# Reading a nanobody interface, edit by edit

The target is an SRPBCC family protein from Nisaea.

Target sequence: MATVDMSVKLAAPAADVWAVVGDFLNIHQWHPAVDRIEAIGAGGIRRVHSGNGGPVFDEVQLERDDEGRRMRYAIVGKPFPMENYSAWMSVEDSDGGSIVRWHSAFAPDEGAEEKAAGIVKFIYKSGFDALLERFGAG

Starting nanobody, numbered sequentially along its chain: EVQLVESGGGLVQPGGSLTLSCAASGSTSSIDYTAWYRQAPGKKRELVAGINRAGFTIYMDSVKGRFTISRDNAKNSVYLQMNSLRAEDTAVYYCAADIETGEYTLYWGQGTLVTVSS

Here is the predicted structure of the unmutated complex.
């Protein structure tokens, strides 16, 4: 089982950031790797249409806690060389701004450990670029 | 510690081409993700394209098919090939890179000006 755990410091308050990243059906409005989404199952599943030649795949929202500013989700099916991907994001106030944390656990396919981690890190870092552009560095 | 130096900016006619270079020095083995941003007068700085060590790339929609990001690990350099340039591409272009430490923090170059004008 591999993990990726990353964070970014932003200049905006946690509430403002959570209003953007905490909206499960809004990821295409902020994440540059996502062209569009389709809401499925009353919005508990998002079908992600990746940009830049990436896959179409489904993600299921497992938990949402607006007071704690935390959500959890998992990938359905196998769009990448890994199994059992689940992740959470959280937003916390931090002295003058906020911190976004993005954490995942997954089982890379045999021989694909670096590629699997590289895909996840790329998704997180490109998303953090967009958040930095929108909210400013903390 | 990482330093980034952009080069290749200049004046070009619409429809023309430019190649921007981002040369990294210092602790360059720590760099995973490098991106080009641009800032036009009176506008917010925006992501143009990004590339990581594994070769995954991303482009903003307005540059897809016209711009290509690439990397040369032996030279510690990342390039942005800009074709079919338009007036709307006029901006200061910045190179930015992340060091793998768990916290995503960007190191910025000083910028290179691209002007697309007749």
């Amino acid at each position: 089982m591999a993990t990726v755990d990353m964070s970014v410091k932003l200049a905006a308050p946690a509430a403002d950031v959570w209003a953007v990243v905490g909206d499960f059906l809004n990821i295409h409005q902020w994440h540059p790797a996502v062209d569009r989404i389709e809401a499925i199952g009353a919005g508990g599943i998002r079908r992600v249409h990746s940009g830049n030649g990436g896959p179409v795949f489904d993600e299921v929202q497992l938990e949402r806690d607006d007071e704690g500013r935390r959500m959890r989700y998992a990938i359905v099916g196998k769009p990448f060389p890994m199994e059992n991907y689940s992740a959470w994001m959280s937003v916390e106030d931090s002295d003058g701004g906020s911190i976004v944390r993005w954490h995942s656990a997954f089982a890379p396919d045999e021989g694909a450990e670096e590629k699997a981690a590289g895909i996840v890190k790329f998704i997180y870092k490109s998303g953090f670029d967009a958040l930095l552009e929108r909210f400013g560095a903390g | 510690e990482v330093q980034l130096v952009e080069s290749g900016g200049g004046l070009v006619q619409p429809g023309g081409s430019l190649t921007l270079s981002c040369a990294a020095s210092g602790s360059t083995s720590s760099i995973d993700y490098t991106a080009w941003y641009r800032q036009a007068p009176g506008k917010k700085r925006e992501l143009v394209a990004g590339i990581n060590r594994a070769g995954f790339t991303i482009y903003m929609d307005s540059v897809k098919g016209r711009f290509t990001i690439s990397r040369d690990n032996a030279k510690n350099s990342v390039y942005l090939q800009m074709n079919s340039l338009r007036a709307e591409d006029t901006a200061v272009y910045y190179c930015a890179a992340d060091i793998e430490t768990g916290e995503y923090t960007l190191y910025w170059g000083q910028g290179t000006l691209v002007t697309v004008s007749s």

All structures here are computed models, so every effect on binding is a prediction rather than a measurement.

## 1. A54->F

Binder A54, in CDR2, has no steady contact with the target. What happens to predicted binding if we go with A54->F?

It improves greatly, and this variant becomes the running best. F54 lies against target E114, K115 and G118 on a helix. Glycine has no side chain, so G118 probably leaves room for a ring to cover surface that alanine cannot reach.

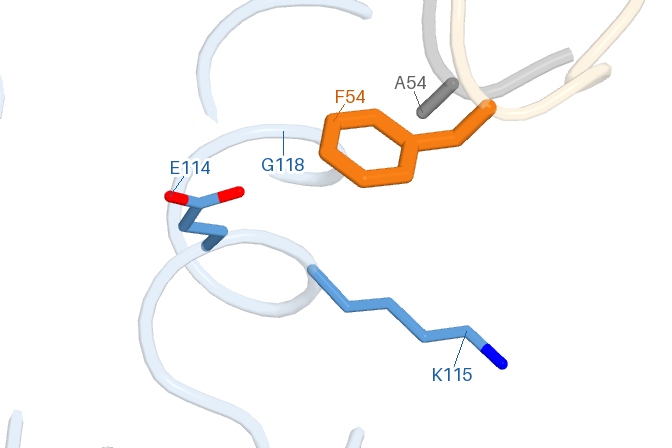
A54->F, with the old side chain in gray, the new one in orange, and target E114, K115 and G118 in blue. In every panel, a dashed line is a polar contact in that particular model; the text counts only contacts that most of the models share.

## 2. I58->F

Binder I58, also in CDR2, touches target P32, A33 and F122. Would I58->F tighten or loosen the modelled grip?

Tighten it, so the edit is carried forward. F58 keeps P32 and F122 and exchanges A33 for S126, while binder T57 and Y59 gain contacts with target N52. The larger ring may better fill the space between the target's loop and helix.

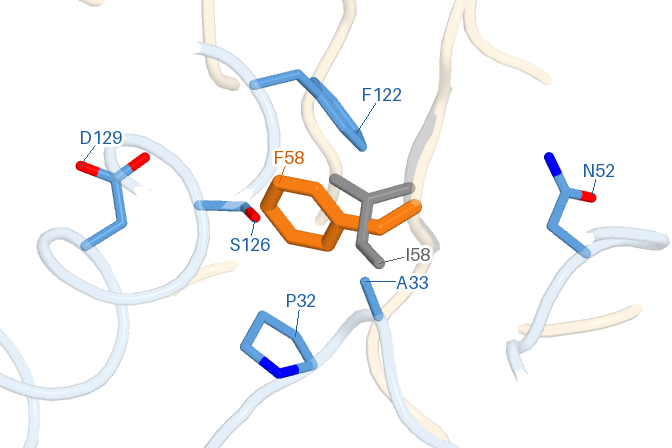
I58->F among target P32, A33, F122 and S126.

## 3. F56->M and T101->A

Binder F56 in CDR2 rests on target I119 and F122, while T101 in CDR3 only grazes target M6. Is a variant with F56->M and T101->A a predicted improvement?

No, it's on par, and the running best stands. M56 keeps both partners, and A101 has no lasting contact. A flexible hydrophobic chain seems able to stand in for the ring.

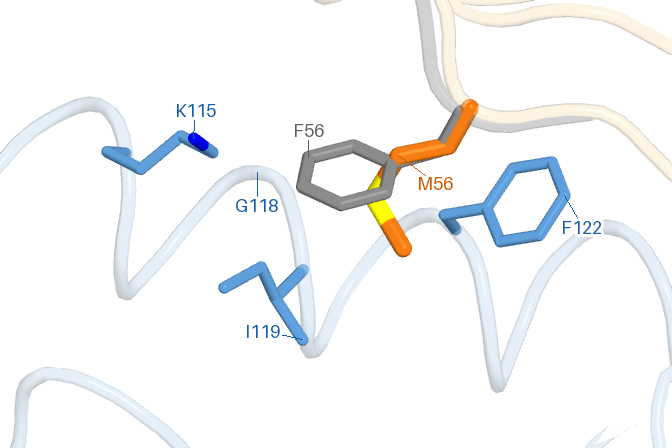
F56->M beside target I119 and F122.

## 4. R53->S

Binder R53 in CDR2 forms a salt bridge with target E114. Up, down, or flat: where does computed binding go after R53->S?

Flat, and the edit is set aside. S53 makes no steady contact, so the bridge apparently adds little, perhaps because water competes well for those charges.

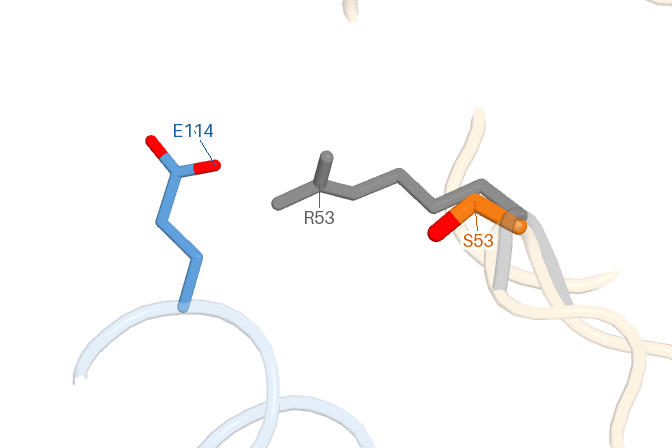
R53->S near target E114.

## 5. D32->Y

Binder D32 in CDR1 makes a salt bridge with target K125. How would you classify the predicted effect of D32->Y on affinity: enhancing, neutral, or detrimental?

Strongly detrimental, so D32 stays. The variant cannot be placed reliably on the target, which leaves no new contacts to inspect. Lost charge pairing and added bulk are both plausible causes.

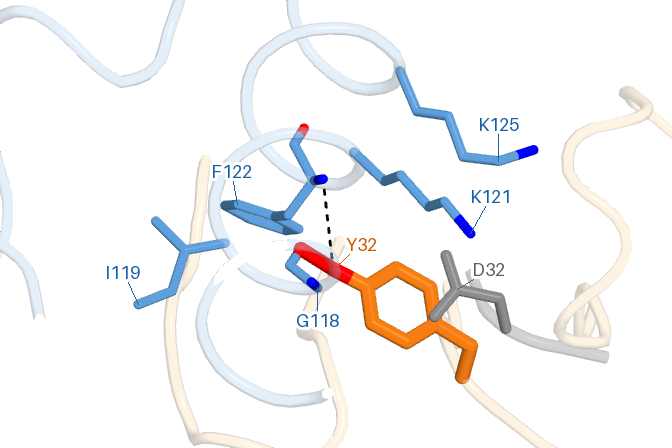
D32->Y with target K121, F122 and K125.

## 6. Y59->H and G102->I

Binder Y59 in CDR2 leans on target N52, and G102 in CDR3 shares a backbone hydrogen bond with target S7. Would you rate Y59->H with G102->I as positive, negative, or null for predicted affinity?

Null, most likely, and neither is kept. H59 only brushes target N52, while I102 preserves the bond to S7. A bond between backbones can presumably survive a new side chain if there is room for it.

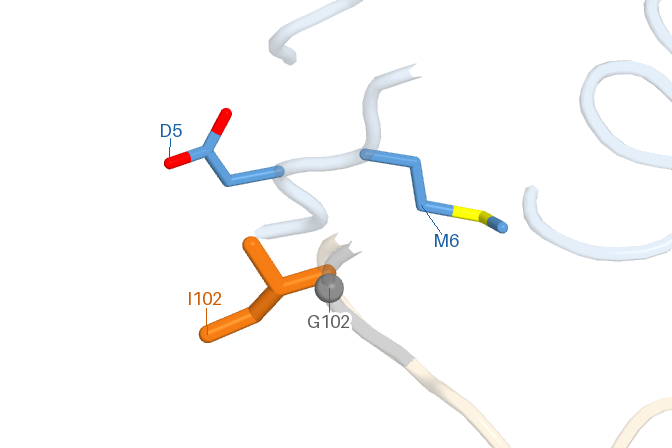
G102->I beside target D5 and M6.

## 7. E103->P

Binder E103 in CDR3 lies against target K9 and forms a salt bridge with it. What happens to modelled binding with E103->P?

Nothing really; it's roughly unchanged, and the running best holds. P103 still touches K9, but the bridge disappears, as does binder G102's backbone bond to target S7. Neither interaction appears essential.

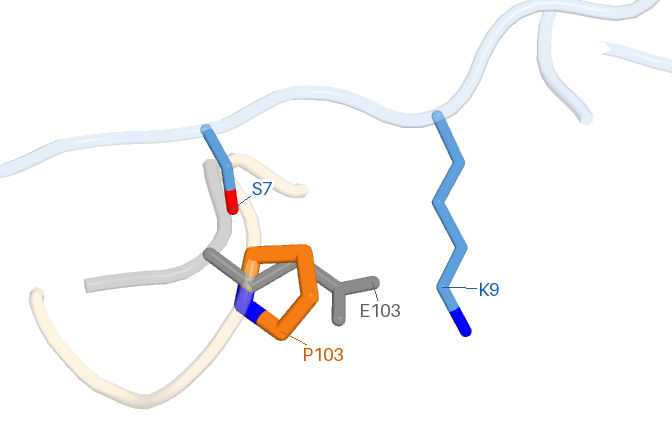
E103->P beside target S7 and K9.

## 8. Y33->F and F58->I

Binder Y33 in CDR1 touches target F122, K125 and D129, and hydrogen-bonds to D129. Binder F58 meets target P32, F122 and S126. Would Y33->F with F58->I tighten or loosen the predicted grip?

Loosen it a great deal, so both are dropped. F33 keeps its neighbours and adds S126, but lacks the hydroxyl that bonded to D129. I58 regains its starting contacts, binder T57 and Y59 lose target N52, and binder R53 comes near the like-charged target K121. Undoing the earlier gain at 58 probably explains part of the fall, and the missing hydroxyl may add to it.

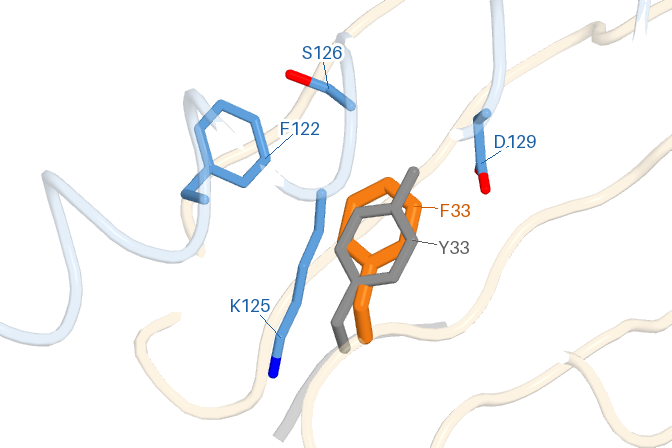
Y33->F among target F122, K125, S126 and D129.

## 9. Y104->W

Binder Y104 in CDR3 nestles between strand and helix, among target M6, V8, K125, F128, D129 and L132. It hydrogen-bonds to D129 and, backbone to backbone, to S7. Is Y104->W expected to bind better than the running best?

No, it's about level, and tyrosine stays. W104 keeps its backbone bond and most neighbours but loses V8 and the hydrogen bond to D129, while binder G102 lets go of S7. The larger ring may offset these losses, or they may simply matter little.

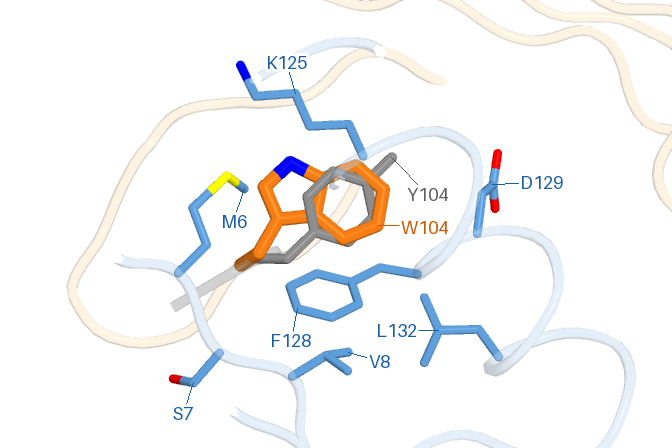
Y104->W among target M6, V8, K125, F128, D129 and L132.

## 10. F58->E

Binder F58 sits against target P32, F122 and S126. Is predicted binding up, down, or flat after F58->E?

Down, sharply, and the edit is discarded. E58 touches F122 and hydrogen-bonds to S126 but loses P32. Binder K44 and L47 also lose hydrogen bonds to target E133, and F54 loses target K115. The new bond probably cannot repay the cost of putting a charge on a largely nonpolar patch.

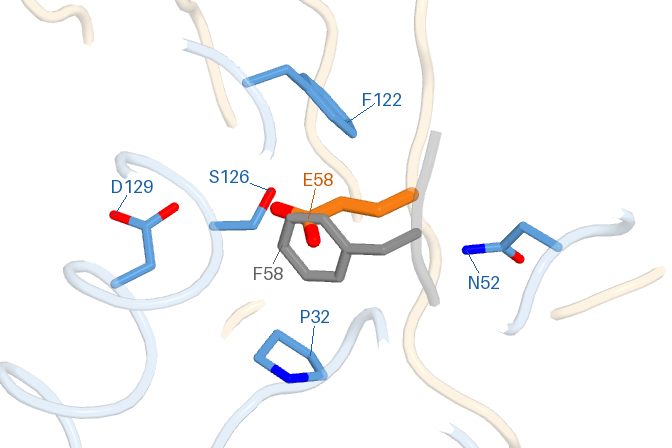
F58->E among target P32, F122 and S126.

## 11. F54->Y and F58->T

Binder F54 covers target E114, K115 and G118, and F58 covers target P32, F122 and S126. Is F54->Y with F58->T enhancing, neutral, or detrimental for computed affinity?

Detrimental by a wide margin, so both phenylalanines remain. Y54 loses K115. T58 touches P32 and F122 and hydrogen-bonds to the P32 backbone, but gives up S126, and binder T57 loses its bond to target N52. A small polar residue may underfill the space at 58, though the effects of the edits cannot be separated.

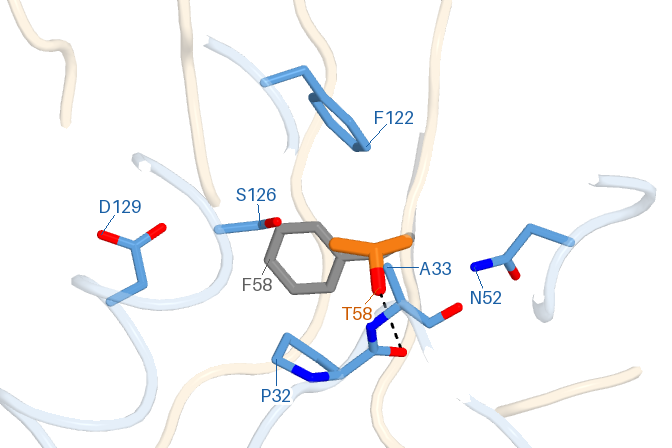
F58->T among target P32, A33, F122 and S126.

## 12. E100->D and Y104->F

In the running best, binder E100 in CDR3 only skims target K125. Binder Y104 occupies its site between strand and helix, hydrogen-bonded to target S7 and D129. Are E100->D and Y104->F together positive, negative, or null for predicted affinity?

Positive, most likely, and both enter the running best. D100 lies against target K121 and forms salt bridges with K121 and K125. F104 loses target M6 and the hydrogen bond to D129 but keeps its other contacts. Binder Y37 and L47 now press against target E133, and binder L106 against target L132, while Y33 loses target F122.

The shorter acid may hold its charge in a better place, and the ring may settle well without a hydroxyl. Neither edit is tested alone, so the credit belongs to the pair.

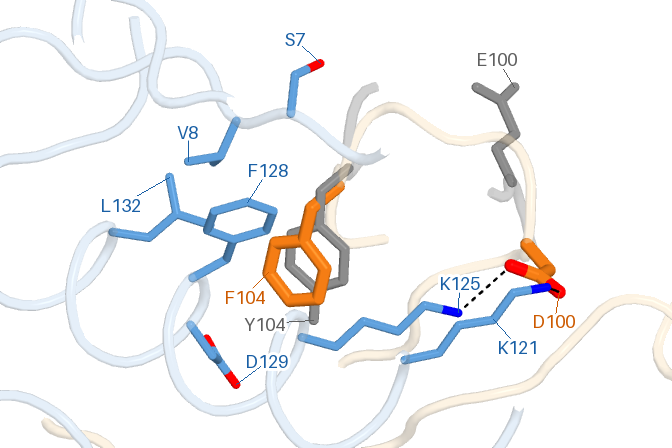
Y104->F and E100->D with target V8, K121, K125, F128, D129 and L132.

## 13. N52->S

The binder's own N52, in CDR2, touches target F122 and hydrogen-bonds to the backbone of target G118. What happens to predicted binding with N52->S?

Very little, so the running best is unchanged. S52 keeps F122 without the bond to G118, suggesting that this bond is dispensable.

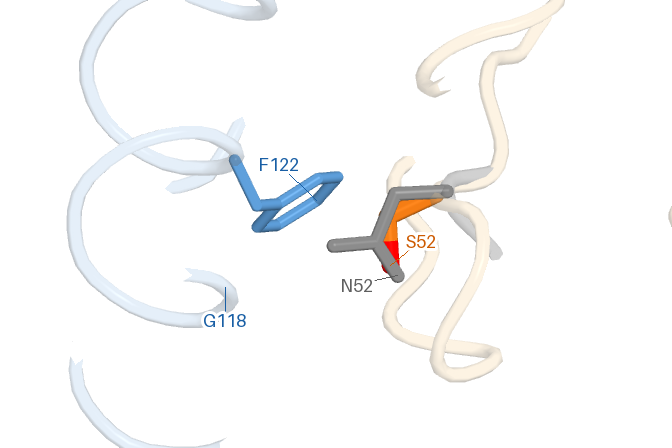
Binder N52->S beside target G118 and F122.

## 14. N52->L and D100->Y

Binder N52 contacts target G118 and F122, while D100 pairs with target K121 and K125. Would N52->L with D100->Y tighten or loosen the modelled grip?

Loosen it severely, and neither is kept. L52 retains only F122, and Y100 finds no steady partner. Binder Y33, L47 and F54 also lose target S126, A130 and K115, respectively. Since serine does without the G118 bond, the lost salt bridges are a likelier cause than that bond, though leucine's bulk could also hurt.

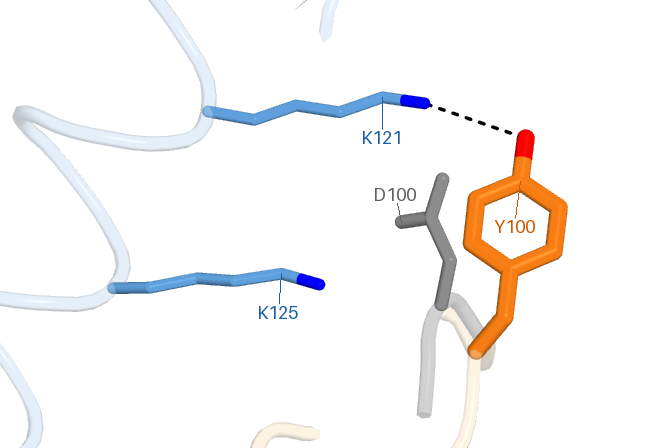
D100->Y near target K121 and K125.

## 15. N52->D and F54->D

Binder N52 and F54 together contact target E114, K115, G118 and F122. Is the variant with N52->D and F54->D a predicted improvement over the running best?

No, it's a long step backward, and it is not adopted. Its position on the target is too uncertain for contacts to explain the result. Losing the ring and bringing negative charges close to each other and to target E114 could both contribute.

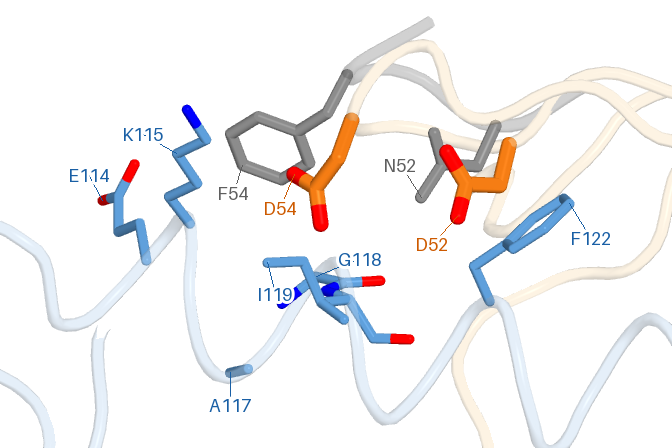
F54->D and N52->D laid onto the earlier design's pose, with target E114, K115, G118 and F122.

## The overall best and what the target favors

The best design is variant 12, carrying A54->F, I58->F, E100->D and Y104->F. It is predicted to bind far better than the start, with a confidently modelled interface.

Final sequence: EVQLVESGGGLVQPGGSLTLSCAASGSTSSIDYTAWYRQAPGKKRELVAGINRFGFTFYMDSVKGRFTISRDNAKNSVYLQMNSLRAEDTAVYYCAADIDTGEFTLYWGQGTLVTVSS

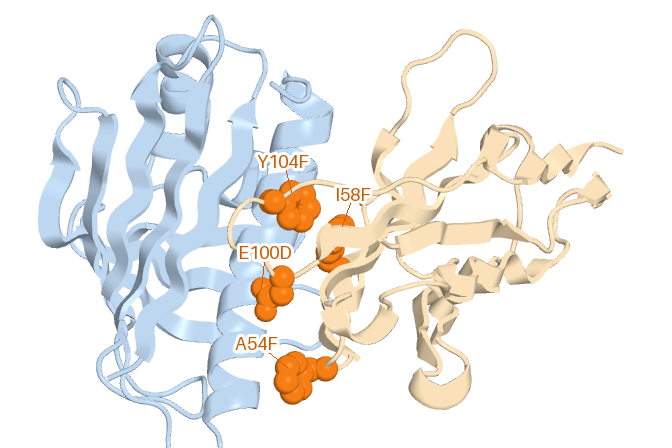
The whole final complex, with the target in pale blue, the binder in pale orange, and side chains that differ from the start as orange spheres.

The predictions favor phenylalanine at binder 54, over the helix at target G118, and at binder 58, between target P32 and F122. They also favor aspartates at binder 32 and 100, which join the unedited D98 around target K125. Binder 104 accepts each aromatic ring tried, with phenylalanine in the best design. Tyrosine is the safer choice at binder 33, where it bonds to target D129.

There appears to be latitude at binder 53, 59 and 101 to 103, while 56 tolerates methionine and 52 tolerates serine. The predictions argue against a charged or smaller residue at 58 and against tyrosine at 32. On the evidence of paired edits only, they also discourage tyrosine at 100, leucine at 52, and acids at 52 and 54. Overall, they favor a binder that covers the target's nonpolar patches with rings and meets its K121 and K125 with short acidic side chains.